The target was 3-dehydroquinate dehydratase.

Target sequence: MTAPTTAPIPILFLNGPNANLYGLDPSGTYGSESFPALQARCERHAESIGVALDFRQSNHEGVLVDWIQEGRGTKAGLVINAAGLTYSSVPILDALLAFPGPIIETHMSNIWKREPFRHHSYVSRAATGVIAGLGGLGYALAITAVATLVREGGK

Starting minibinder sequence: GEGEEPMVLAIRFFLRNFGAEKYKGKGMEFILAKAKELGMPEENIKNYVTDAWVDGDRTVLDVELRITSEEKLEEMIKKAFKFLAKVRKQ

All complexes of binder and target were computer models, and the binding outcomes drawn from them were predictions rather than measurements.

With V8L, the binder was predicted to bind the target about as tightly as the starting design. Position 8 lay in the binder's first strand, where valine only grazed target L134. The longer leucine did no more than that, so its extra carbon apparently found little additional surface to cover. The starting design was retained.

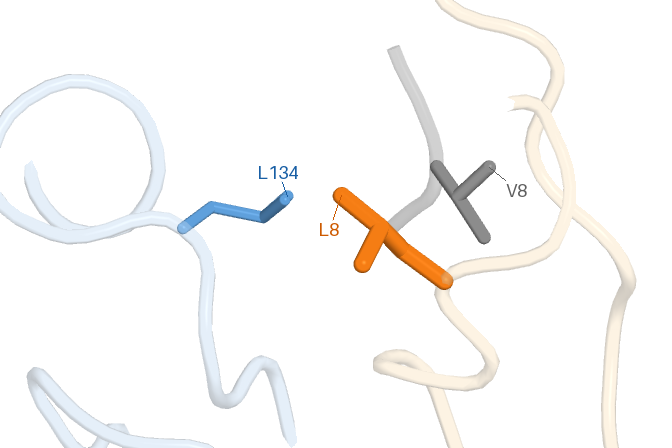
The V8L edit beside target L134, with the old side chain in gray, the new one in orange and the target in blue. The close-ups each come from a single predicted structure, whose polar contacts are dashed; the text goes by what most predictions agree on, which may be fewer bonds.

The F13L form of the binder gripped the target far more tightly in the prediction. At this first-strand position, both phenylalanine and leucine made only marginal contact with target T128 and G129, although binder L9, in the same strand, gained a contact with target G133. The contacts at position 13 did not explain so large a gain. Possibly the smaller, more flexible side chain let the strand settle better against the target. This mutant became the best design so far.

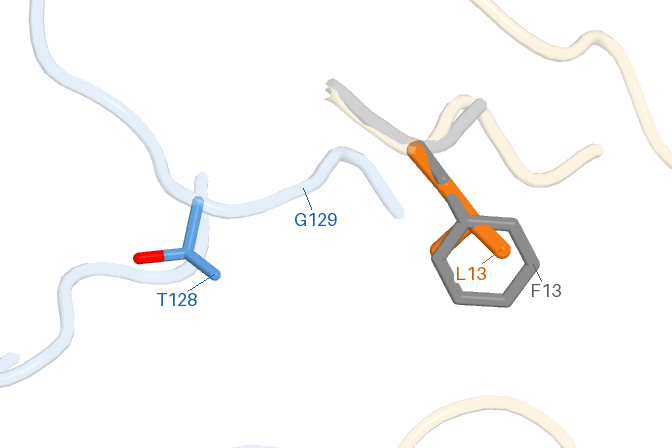
The F13L edit with target T128 and G129.

A85F, made on the F13L background, greatly weakened predicted binding. A85, in the binder's third helix, had rested against target E152, and the mutant could not be placed on the target with confidence. An aromatic ring may have been hard to accommodate where a methyl group had sufficed, but there was no reliable complex in which to check this. Alanine was kept.

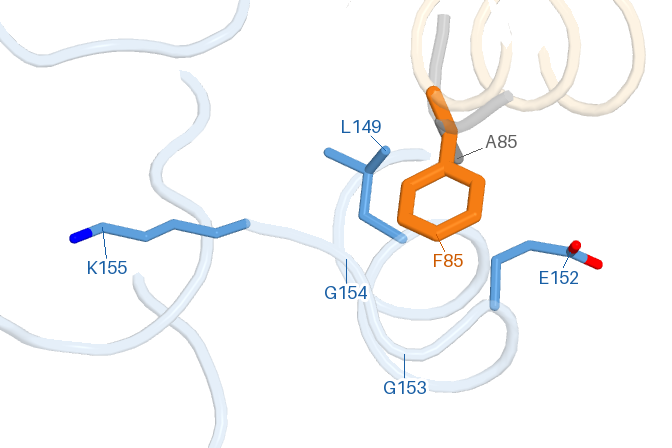
The A85F edit with target L149 and E152 through K155.

The computed effect of F14W, D55Q and E70M together was strongly negative. Binder F14, in the first strand, had lain against target S124 and A127 through V130, with a backbone hydrogen bond to T128. Binder D55, in the second strand, had formed a salt bridge with target R125, and binder E70, in the third helix, had touched target L137. The mutant yielded no dependable binding arrangement. A bulkier ring at position 14 and the loss of charge at position 55 were both plausible causes, but the edits could not be separated, and none was kept.

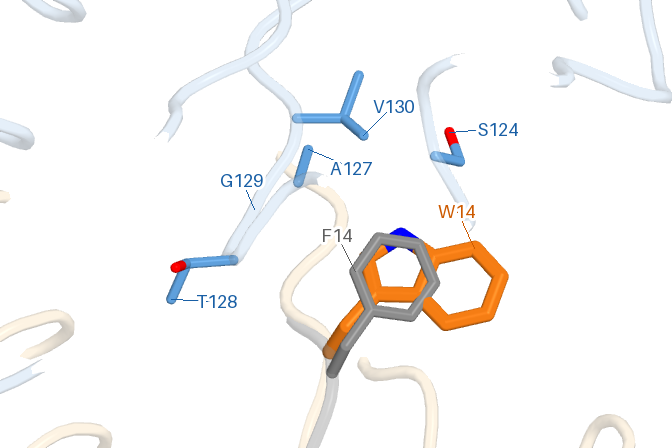
The F14W edit with target S124 and A127 through V130.

With I77V, the modelled binder appeared to hold the target about as tightly as the best design so far. I77, in the third helix, had contacted L141, T144 and A145 on a target helix. Valine, also branched and nonpolar but a carbon shorter, still reached L141 and A145, which may have been enough. Elsewhere, binder E74 gained a hydrogen bond to target H45, while binder L9 lost its contact with target G133. The design carrying only F13L remained the best so far.

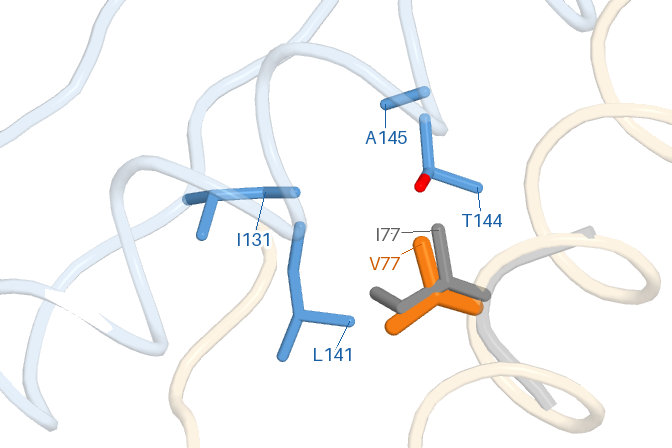
The I77V edit with target I131, L141, T144 and A145.

The R88D form was expected to grip the target with roughly unchanged strength. R88, in the third helix, had leaned on target T128 and donated a hydrogen bond to the backbone of target K155, whereas the short aspartate merely brushed K155. Binder E74 gained a hydrogen bond to target H45, and binder K82 reached target T148. Tolerance of this charge reversal suggested that the arginine's contacts were either minor or offset by the new ones. The edit was not carried forward.

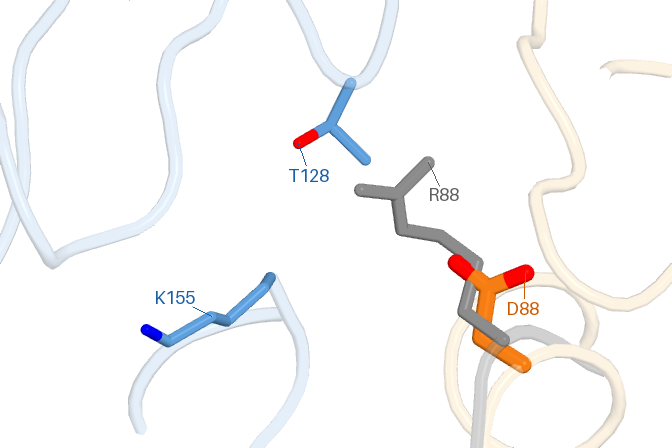
The R88D edit with target T128 and K155.

Combining V8I, L9P and E74D sharply weakened computed binding. Binder L9 had nestled against target I131, G133 and L134, but proline left that patch and only skimmed target N110 and W112. Along the first strand, binder M7, A10 and R12 lost their packing against target L134, W112 and V130, respectively, while binder I8 and I11 met target K113 and I131. In the third helix, D74 preserved the glutamate's contacts with target L141 and T144, including the hydrogen bond to T144. Proline restricts the backbone and lacks an amide hydrogen, so L9P was the likeliest source of the disturbance, although it was not tested alone. All three edits were dropped.

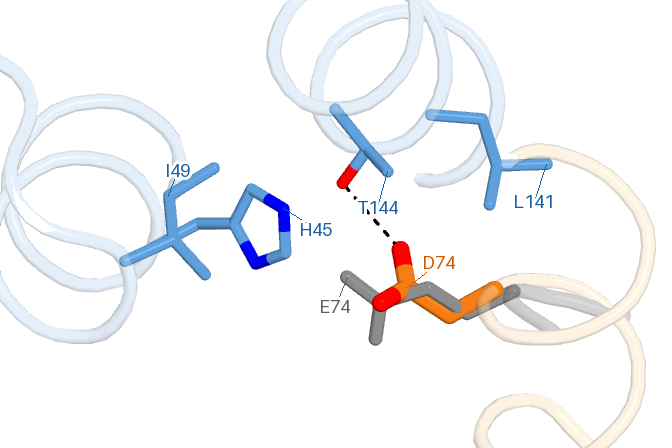
The E74D edit with target H45, I49, L141 and T144.

The predicted effect of D55Y on binding was strongly negative. It replaced the second-strand carboxylate that had paired with target R125 with a large neutral ring, and no trustworthy complex emerged. Loss of the salt bridge would fit both this result and the earlier mutant containing D55Q, although the bulk of tyrosine could also have contributed. Aspartate was retained.

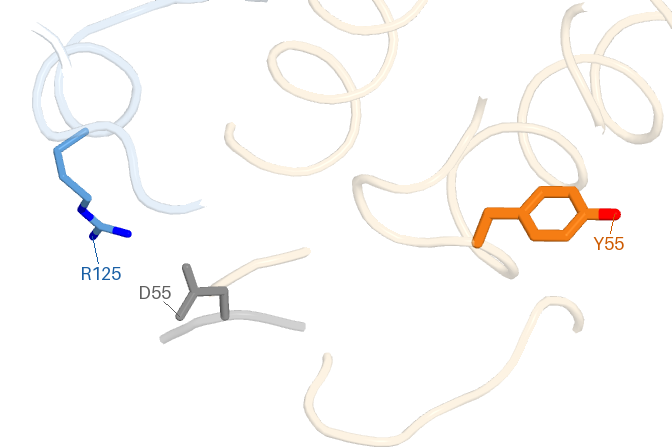
The D55Y edit near target R125, with the mutant laid onto the earlier design's pose.

With N44L, V63I and I77V, the binder was predicted to bind the target more tightly. Neither position 44, in the second helix, nor position 63, in the third strand, made sustained contact with the target before or after the change. V77 again kept target L141 and A145 while giving up T144. New contacts appeared between binder A10 and target A132, binder K82 and target T148, and binder L84 and target L149. Because I77V alone had been neutral, the gain probably involved one or both of the other edits, perhaps through better hydrophobic packing within the binder. This mutant became the best design so far, adding all three edits to F13L.

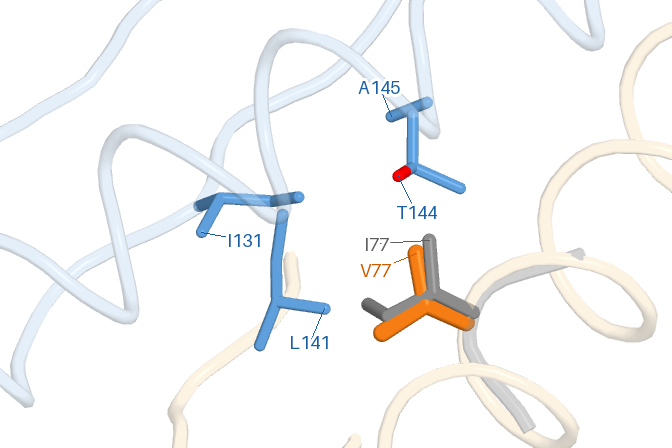
The I77V edit of the combined mutant, with target I131, L141, T144 and A145.

The L73D form had a far looser predicted grip on the target. L73, in the third helix, had made a hydrophobic contact with target L141, and aspartate stayed against the same residue. Binder I67 gained a contact with target L134, but binder A10, F81 and L84 lost their packing against target A132, I131 and L149, respectively. A carboxylate is costly to withdraw from water, and placing one against leucine probably unsettled the wider interface. The edit was discarded.

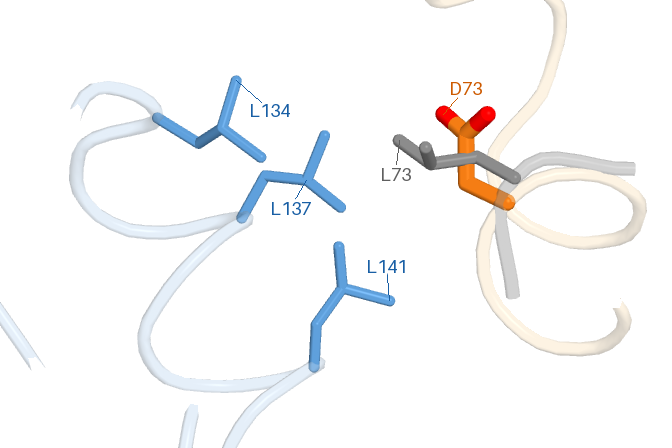
The L73D edit with target L134, L137 and L141.

Together, A10S, V77H and R88I greatly weakened modelled binding. Binder A10 had sat against target W112 and A132, with a backbone hydrogen bond to A132. Binder V77 had covered target L141 and A145, and binder R88 had reached target T128 and K155. The mutant's position on the target was too uncertain for new contacts to be assigned. Since position 88 had already tolerated aspartate, the more polar side chains at the nonpolar sites of positions 10 and 77 were the stronger suspects, though neither was isolated. The best design so far was unchanged.

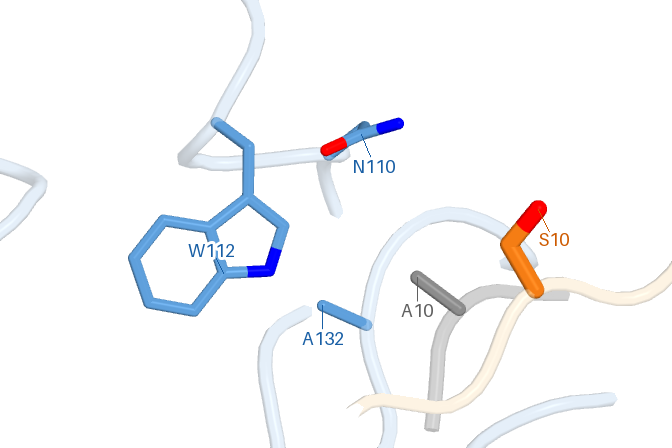
The A10S edit with target N110, W112 and A132.

The computed effect of K78R on binding was essentially neutral. Lysine and arginine at this third-helix position both lay against target T144. The exchange preserved a long, positively charged side chain, and the guanidinium group apparently found no additional partner. Lysine was kept.

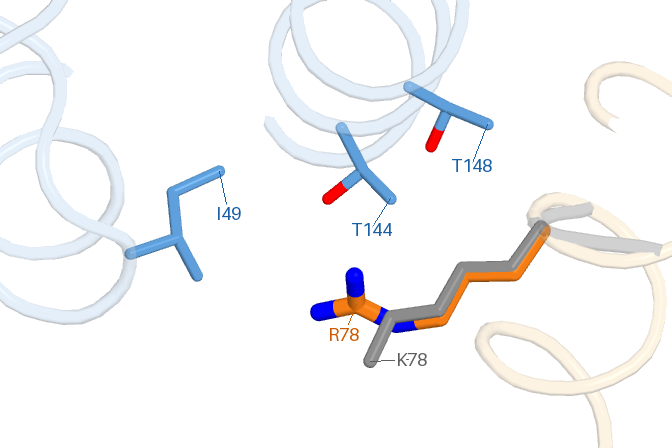
The K78R edit with target I49, T144 and T148.

With K78Q, F81S and L84Q, all in the third helix, the binder was predicted to bind about as tightly as the best design so far. Q78 maintained the contact with target T144. F81 had spanned target I104, I131, A145, T148 and L149, whereas serine reached only T148. Q84 retained the leucine's contacts with target T128 and L149 and added a hydrogen bond to the T128 backbone, while binder A10 lost its packing against target A132. The new hydrogen bond may have offered some compensation, but the contacts did not readily explain why losing so much hydrophobic packing cost so little. These edits were not adopted.

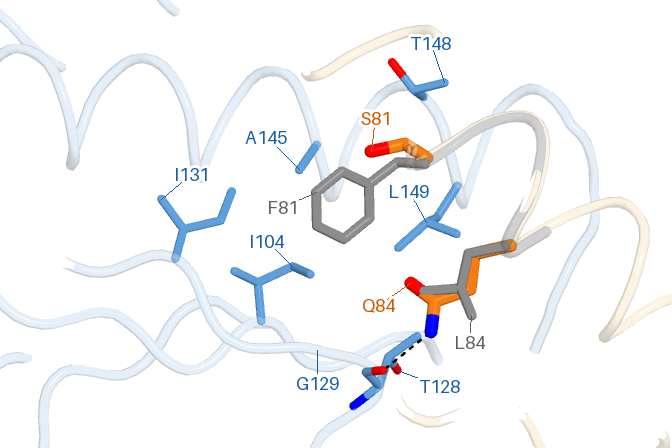
The F81S and L84Q edits with target I104, T128, G129, I131, A145, T148 and L149.

L9K severely weakened predicted binding. The first-strand leucine had occupied the nonpolar patch formed by target I131, G133 and L134, and with lysine the model found no convincing placement for the binder. The patch presumably offered nothing to balance a partly buried charge. The result also supported the suspicion that replacing L9 had harmed the proline-containing mutant. Leucine was retained.

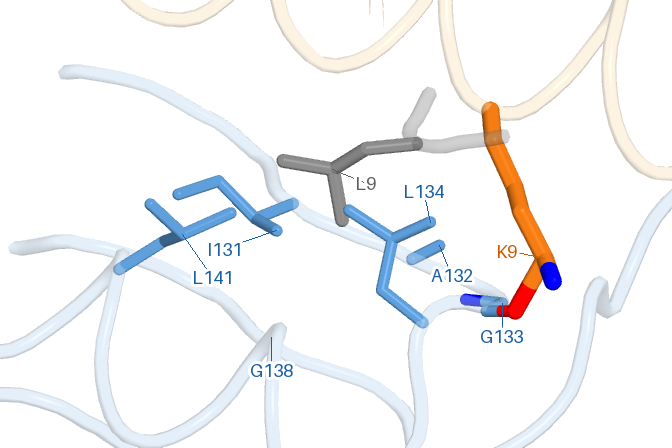
The L9K edit with target I131 through L134, G138 and L141.

The modelled effect of L9Y, E70K and A85F together was strongly negative. Y9 touched target L134 but no longer I131 or G133, and K70 lost the glutamate's contact with target L137. F85 lay against target E152, G153 and G154, so the ring could be accommodated in this complex. Binder L73 and F81 gained contacts with target L137 and G129, respectively. However, binder A10 and F14 lost packing against target A132 and T128, and binder E74 lost its hydrogen bond to target T144. A85F had been damaging alone and position 9 had been sensitive to replacement, so either could have contributed, and a role for E70K was not excluded. None of the edits was kept.

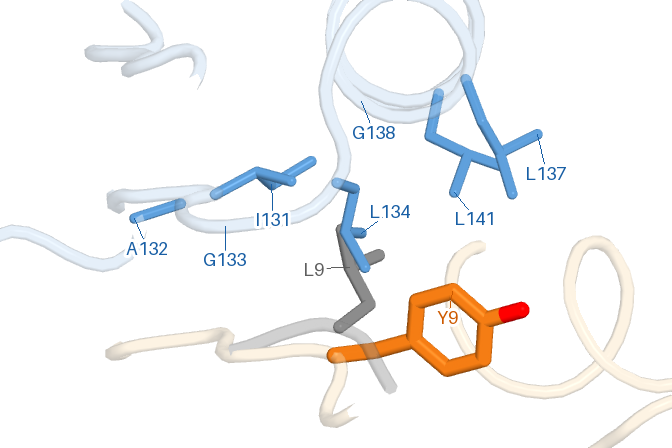
The L9Y edit with target I131 through L134, L137, G138 and L141.

The best design overall carried F13L, N44L, V63I and I77V. It was predicted to bind far better than the starting design, and its interface was modelled with confidence.

Final sequence: GEGEEPMVLAIRLFLRNFGAEKYKGKGMEFILAKAKELGMPEELIKNYVTDAWVDGDRTVLDIELRITSEEKLEEMVKKAFKFLAKVRKQ

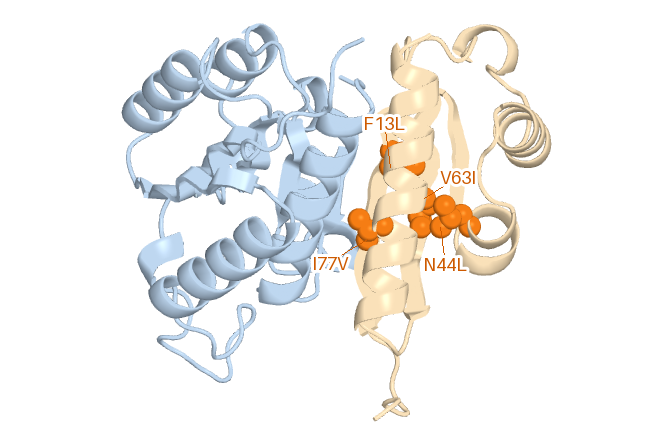
The whole final complex, with the target in pale blue, the binder in pale orange and the side chains that differ from the start as orange spheres.

The predictions favored a binder that engaged this target with both a strand and a helix. In the strand, binder A10, R12 and F14 formed backbone hydrogen bonds with target A132, V130 and T128, while L9 covered target I131, G133 and L134. Leucine was preferred at position 9, where lysine alone, and proline or tyrosine in combination, fared much worse. Alanine at position 10 and phenylalanine at position 14 looked worth keeping, although both were changed only alongside other edits. Leucine was strongly favored over phenylalanine at position 13. That edit and the set containing N44L and V63I suggested that residues with little or no target contact could improve the fit of the rest.

On the helix, the predictions favored aliphatic side chains against target L141 and A145, with leucine at binder position 73 and valine or isoleucine at position 77, as well as a small residue at position 85 beside target E152. Positions 78 and 88 were permissive, and positions 81 and 84 accepted polar residues when changed together with position 78. In the second strand, aspartate was preferred at position 55, although its salt bridge to target R125 was not among the final design's steady contacts. The changes to avoid were charge against the target's hydrophobic patches, aromatic bulk at binder positions 55 and 85, and probably proline in the pairing strand.